Student: What is the starting design, and how does it sit?

Tutor: It is a nanobody against the bacterial type III secretion chaperone LcrH/SycD. All structures and outcomes here are computed predictions, not measurements.

Target: MNTTQSSLDDQEIQAIVKAMQNGASISDVANMSEEVLEGLYSLGYNLYTSGNFSDAEIIFQSLCLYKHSEVRFWMGLAGCRQANGNLQGAVDAYSMAGVASGLSDPSPFLYAANCYIKMGDKENAVGALKGLLTMGEESNAAHAQCRDKAKELLKMLESKA

Starting nanobody: QVQLQESGGGLVQAGGSLRLSCAASGNIRNIKSMGWYRQAPGKEREFVASIAPFAITDYADSVKGRFTISRDNAKNTVYLQMNSLKPEDTAVYYCAVERYLSAGSSGTYQYWGQGTQVTVSS

Folding the sequences together gives this model.
Amino acid sequence: MNTTQSSLDDQEIQAIVKAMQNGASISDVANMSEEVLEGLYSLGYNLYTSGNFSDAEIIFQSLCLYKHSEVRFWMGLAGCRQANGNLQGAVDAYSMAGVASGLSDPSPFLYAANCYIKMGDKENAVGALKGLLTMGEESNAAHAQCRDKAKELLKMLESKA
Amino acid sequence: QVQLQESGGGLVQAGGSLRLSCAASGNIRNIKSMGWYRQAPGKEREFVASIAPFAITDYADSVKGRFTISRDNAKNTVYLQMNSLKPEDTAVYYCAVERYLSAGSSGTYQYWGQGTQVTVSS
Repeated sequence: MNTTQSSLDDQEIQAIVKAMQNGASISDVANMSEEVLEGLYSLGYNLYTSGNFSDAEIIFQSLCLYKHSEVRFWMGLAGCRQANGNLQGAVDAYSMAGVASGLSDPSPFLYAANCYIKMGDKENAVGALKGLLTMGEESNAAHAQCRDKAKELLKMLESKA
Repeated sequence: QVQLQESGGGLVQAGGSLRLSCAASGNIRNIKSMGWYRQAPGKEREFVASIAPFAITDYADSVKGRFTISRDNAKNTVYLQMNSLKPEDTAVYYCAVERYLSAGSSGTYQYWGQGTQVTVSS
């Protein structure tokens, strides 16, 4: 572990990725540091933004196994699955992001509802939207905006236009 | 622990443009979203625009098509490009940052800048 804030070697990151792709257990890589996790997160993010959703998914899935309490890792996995058209898998990962937040952050459930709408699953979309209206802090502006968008979607879903 | 530095406000004539900047510093790991809110005298603060990871953007209806939010991830800086400005856009504009909320965590998850005045004259 380097305490002088040195970045991970690209070859070191690629070796970890290849081990994950070949089925090696991440538990064989003892004592992953916060620096390693940040490097892997950045790699997954860059793979996603370059359109390589399959490799990005592998990275985020491994991150979730290492630290299942990290909301952003589950959000990344969900985003990759959604981009690959695996909408149910995306919903499962968004739900895990919500759990990782202690069911306090409403935003993962808004993203899950959007997936349910795309799947044509109105019942589960409405359930997710109604559930998130009870989440978050009243004074948190991002939470309030999320709840406001949920109210708009509920109106549209319940409309007979 | 997160410090926000806003810049770019000022006086401009109707139809003009301004670009606001907000740089985040300090403990900037785990930032979920960055955004802009505004408050005119005697009015409640209102949402303007936000940008989340993977470039997901959202805008208030009143600014959609005229304002563009963007983010430089390397600098943890968010920008608000304001075009076709109208007198009703006159307000103090606040940058806000939201961090991911984790179970069992304590501390502040939402941070605000000091605000920058935007004045649009006719």

Numbering runs sequentially along each chain, without an antibody scheme. The binder lies against a largely helical surface. Its F54 in CDR2 packs among target Y45, Y48, F60 and G76, while its Y100 in CDR3 rests on target V71 and R72. Binder R29, K32 and D58 form salt bridges, and framework side chains cover target A141 and Q145.

Student: What does the first trial, Q110->L in the binder's CDR3, do?

Tutor: It is computed to be favorable and becomes the incumbent, the best design so far. Glutamine hydrogen-bonds to target N140 and the A141 backbone; leucine packs against both, suggesting that nonpolar contact suits this spot. Elsewhere, two backbone hydrogen bonds disappear, while binder N30 and T108 gain bonds to target R72 and N140, respectively.

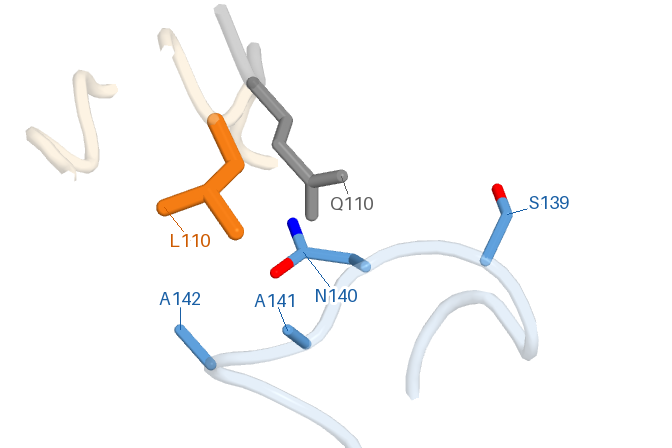
Q110->L beside target N140 and A141, with the old side chain gray, the new orange and target residues blue. Each close-up shows one of several predicted models, with close polar atoms joined by dashes; some don't hold up in repeat predictions, and the text doesn't count them.

Student: And R29->Q in CDR1?

Tutor: The change is computed to be about neutral, so the incumbent stays. In the incumbent, arginine only grazes target E38, and glutamine finds no lasting partner. There seems to be little to lose.

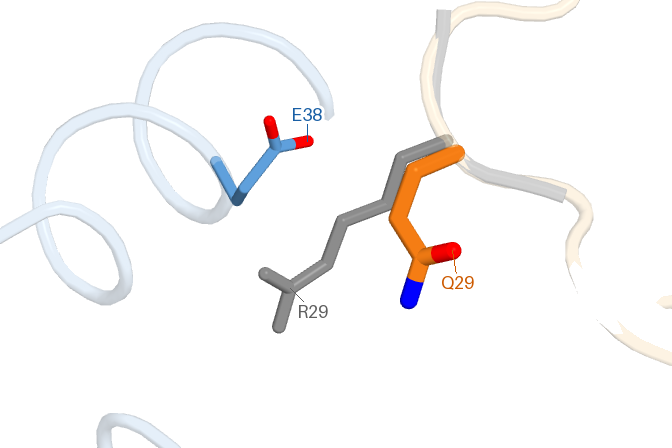
R29->Q near target E38.

Student: What about K32->G/G107->H?

Tutor: That pair is computed to be strongly unfavorable. Glycine in CDR1 gives up lysine's salt bridge to target D105 and hydrogen bond to target S107. In CDR3, histidine merely swaps a faint contact with target S104 for one with E137. The lost charge pair is a plausible cause, though neither change is tested alone.

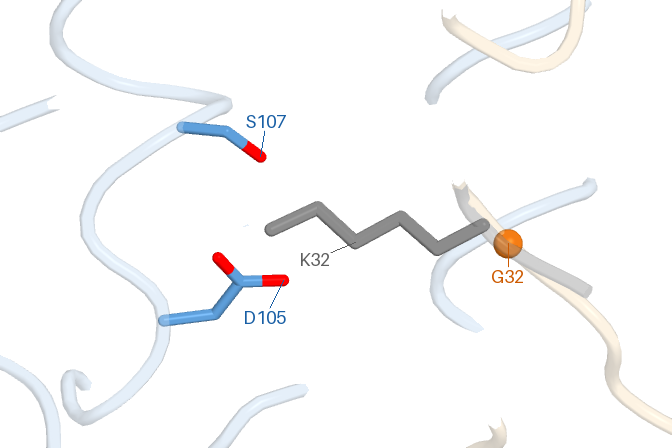
K32->G with target D105 and S107.

Student: How does L110->F fare?

Tutor: It is computed to be very unfavorable. Phenylalanine keeps target A141 but leaves N140. Binder E98 gains a hydrogen bond to N140 but stops packing on target A142, and binder T108 loses its backbone bond to N140. The larger ring may crowd this corner.

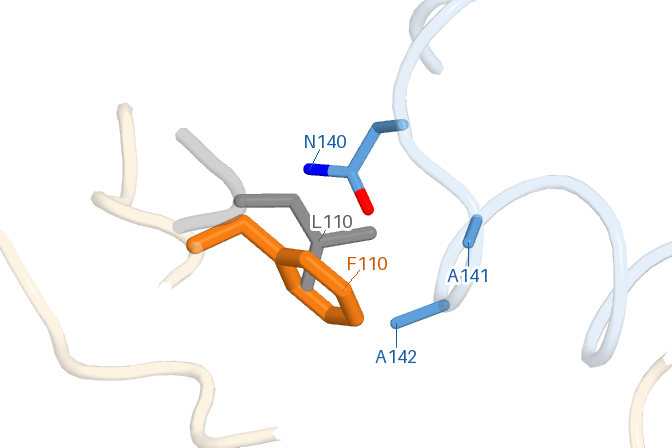
L110->F beside target N140, A141 and A142.

Student: And A55->V/S106->A?

Tutor: Together they are computed to be favorable, and both carry forward. Valine in CDR2 brushes target Y48, as alanine does. In CDR3, alanine gives up serine's hydrogen bond to the target S101 backbone, and binder L110 no longer packs on target N140. The contacts don't explain the gain, and neither change can take sole credit.

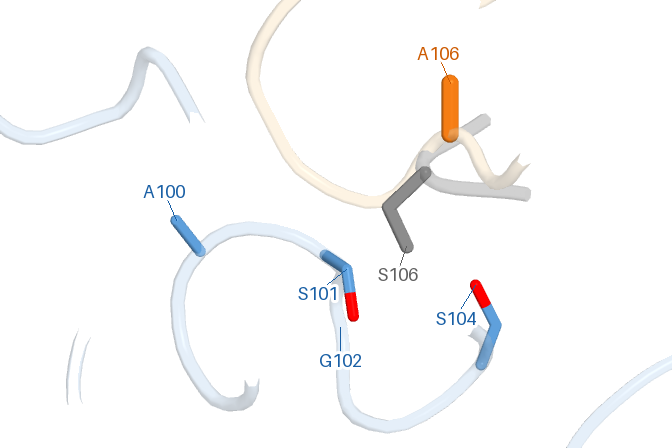
S106->A near target S101 and S104.

Student: What happens with F54->L/Y100->R?

Tutor: The result is computed to be strongly unfavorable, with no reliable pose. In the incumbent, F54 nestles among target Y45, Y48, F60, M75 and G76, and Y100 covers target V71 and R72. Leucine may underfill the pocket, and arginine may be repelled by R72, but the effects can't be separated.

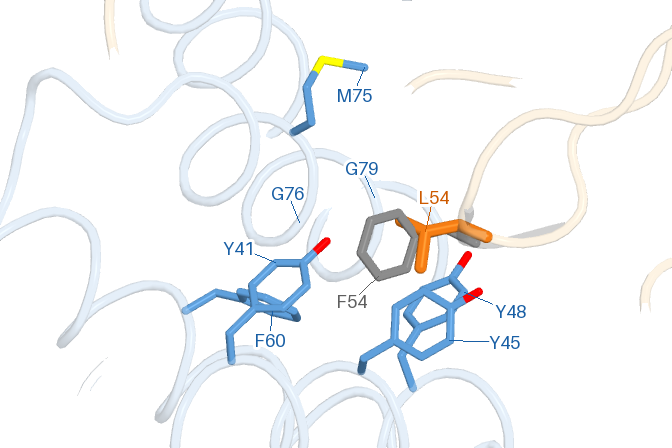
F54->L with target Y45, Y48, F60, M75 and G76.

Student: What about Y100->G/Y109->S, both in CDR3?

Tutor: This trial is computed to be heavily unfavorable. Glycine loses the packing on target V71 and R72, while serine loses just a light touch on target N140. Hydrogen bonds from binder N30, D58 and T108 also vanish. Y100 looks the likelier loss, although either tyrosine might support the loop.

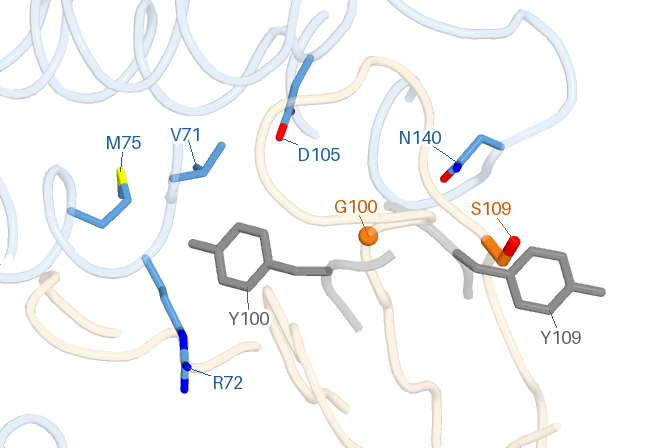
Y100->G/Y109->S with target V71, R72 and N140.

Student: And I28->T in CDR1?

Tutor: It is computed to be essentially neutral and isn't kept. Neither side chain holds a contact with the target, which probably explains the tolerance.

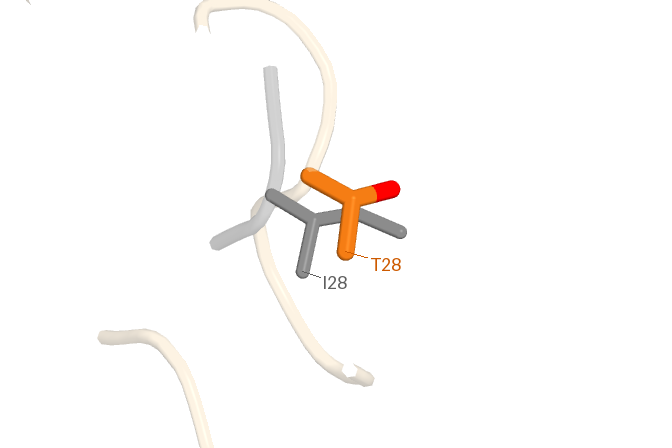
I28->T, with no target residue close enough to draw.

Student: What does T57->P do in CDR2?

Tutor: Proline is computed to be favorable and joins the incumbent. Neither residue has a steady target contact, but binder V55 replaces binder I56 in packing on target Y111. Proline restricts the backbone, so it may help by shaping the loop that carries F54.

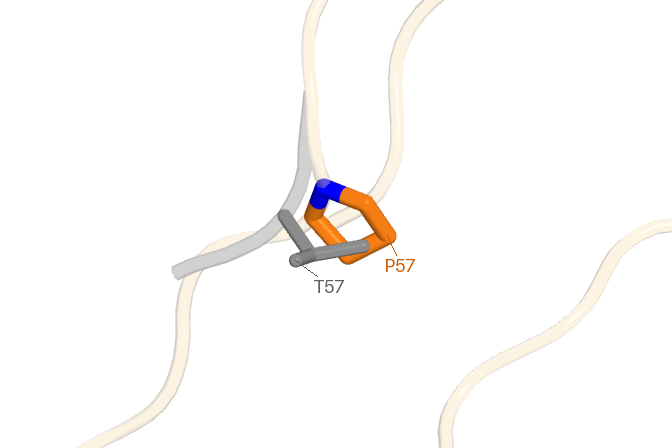
T57->P, with no target residue within drawing range.

Student: How about I28->Y/P53->K?

Tutor: The combination is computed to be highly unfavorable. Position 28 still makes no lasting contact, and lysine packs on target Y45 as proline does. However, the pose shifts: binder F54 loses target M75, and binder G107 loses its backbone bond to target S104. Removing proline may loosen CDR2, though the tyrosine could also contribute.

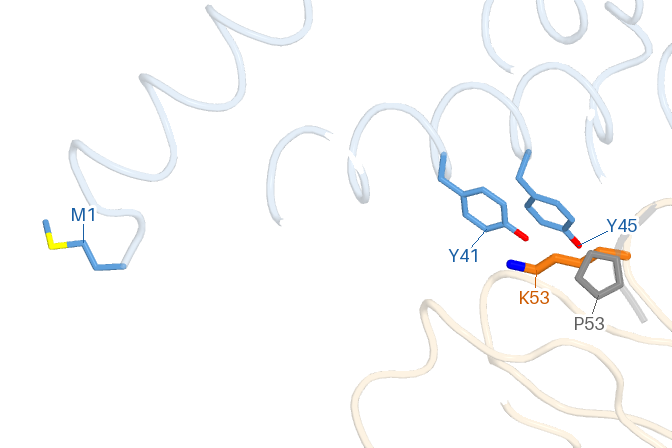
P53->K beside target Y41 and Y45.

Student: And F54->M/Y100->E?

Tutor: These changes are computed to be strongly unfavorable. Methionine retains target Y48, F60 and G76 but loses the incumbent's contacts with Y41, Y45 and M75, along with its backbone bond to Y48. Glutamate keeps target V71 but loses packing on R72, despite their opposite charges. Both sites seem to prefer a broad ring.

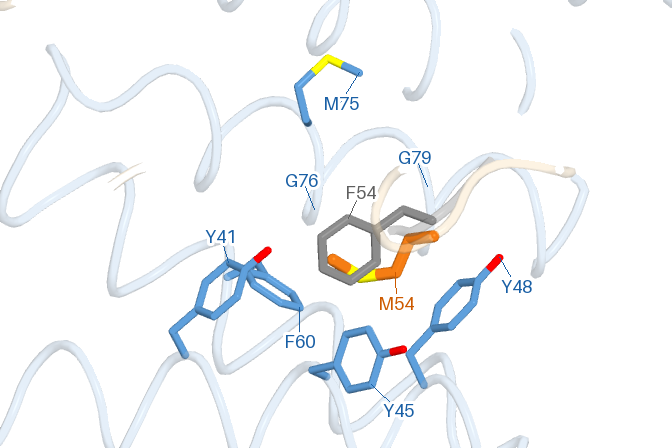
F54->M among target Y41, Y45, Y48, F60, M75 and G76.

Student: What about F54->K alone?

Tutor: Lysine is computed to be very unfavorable, and no dependable pose emerges. It would replace a ring with a flexible, charged chain in a largely nonpolar pocket, where burying the charge is probably costly.

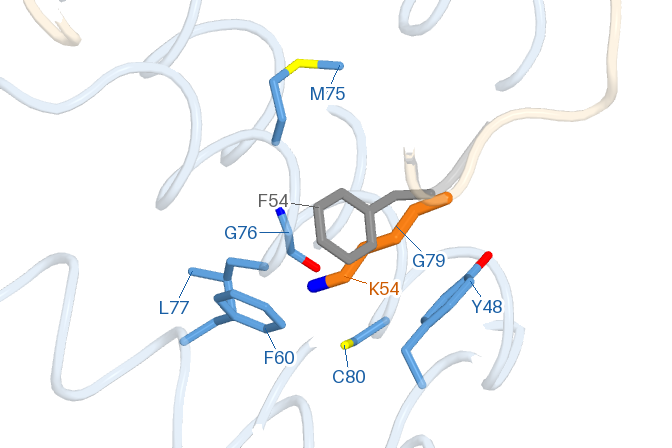
F54->K laid onto the incumbent's pose, near target Y48, F60, M75 and G76.

Student: And F54->T?

Tutor: Threonine, too, is computed to be strongly unfavorable, leaving the binder's placement uncertain. It is uncharged but short, so charge can't be the whole story. Phenylalanine's size and flat nonpolar face appear to matter.

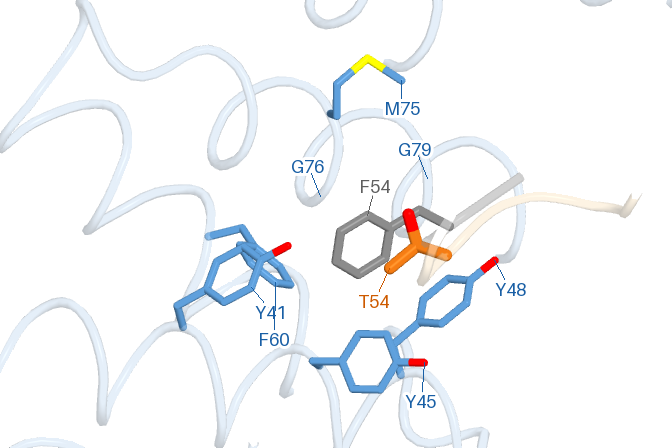
F54->T laid onto the incumbent's pose, among target Y41, Y45, Y48 and F60.

Student: What comes of K32->T/P53->Y?

Tutor: The pair is computed to be severely unfavorable, with no trustworthy pose. Threonine can't reproduce lysine's salt bridge to target D105, and tyrosine puts bulk where proline meets target Y45. Either could be responsible.

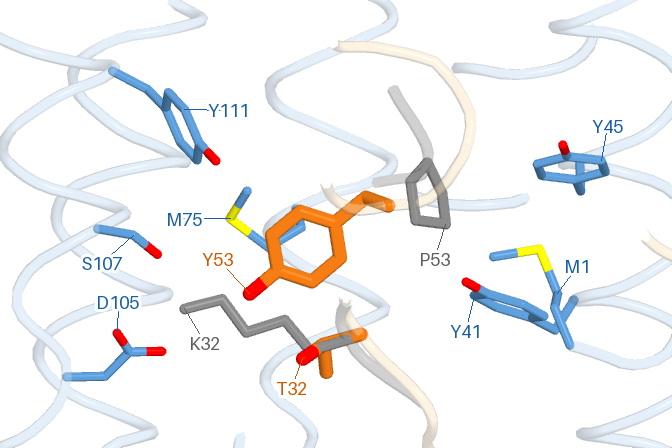
K32->T/P53->Y laid onto the incumbent's pose, with target Y45, D105 and S107.

Student: And E98->K in CDR3?

Tutor: The charge reversal is computed to be strongly unfavorable, and the pose becomes unreliable. Glutamate packs on target A142 and lies near the like-charged target D105, so lysine might seem a natural fit. The contacts don't explain the result; perhaps glutamate helps organize the binder's own loops.

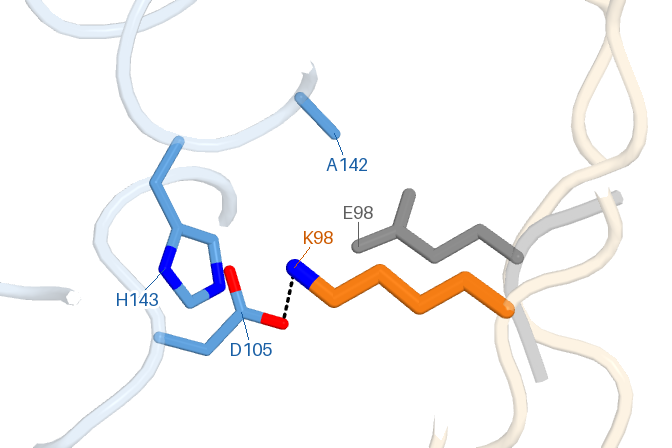
E98->K near target D105, A142 and H143.

Student: Which design comes out best overall?

Tutor: The one carrying A55->V/T57->P/S106->A/Q110->L. It is computed to be far more favorable than the start, with a confidently predicted interface.

Final nanobody: QVQLQESGGGLVQAGGSLRLSCAASGNIRNIKSMGWYRQAPGKEREFVASIAPFVIPDYADSVKGRFTISRDNAKNTVYLQMNSLKPEDTAVYYCAVERYLSAGSAGTYLYWGQGTQVTVSS

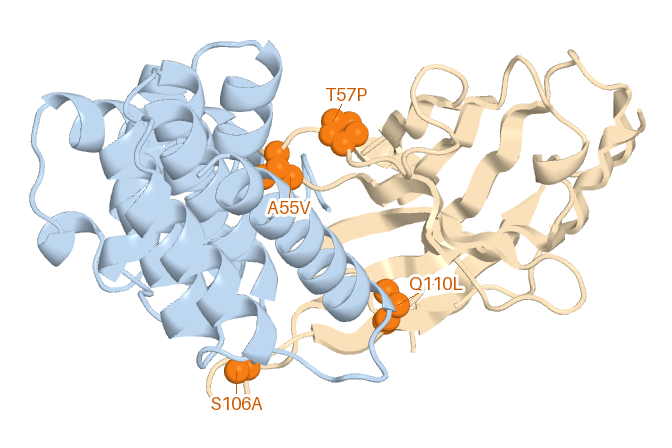
The final complex, with the target pale blue, the binder pale orange and the changed side chains as orange spheres.

Student: So what does this target want from a binder?

Tutor: The predictions favor phenylalanine at binder position 54, filling the pocket of target Y41, Y45, Y48, F60, M75 and G76. They favor proline at 57, and leucine over glutamine or phenylalanine at 110, against target A141. V55 and A106 are supported only as a pair.

Binder K32 against target D105, P53 against Y45, and Y100 against V71 and R72 look worth keeping, although each is changed only alongside another residue. Binder D58's salt bridge to target K149 and the framework packing on target A141 and Q145 remain untested. The predictions argue against smaller or charged side chains at 54, a bulky ring at 110, and lysine in place of E98.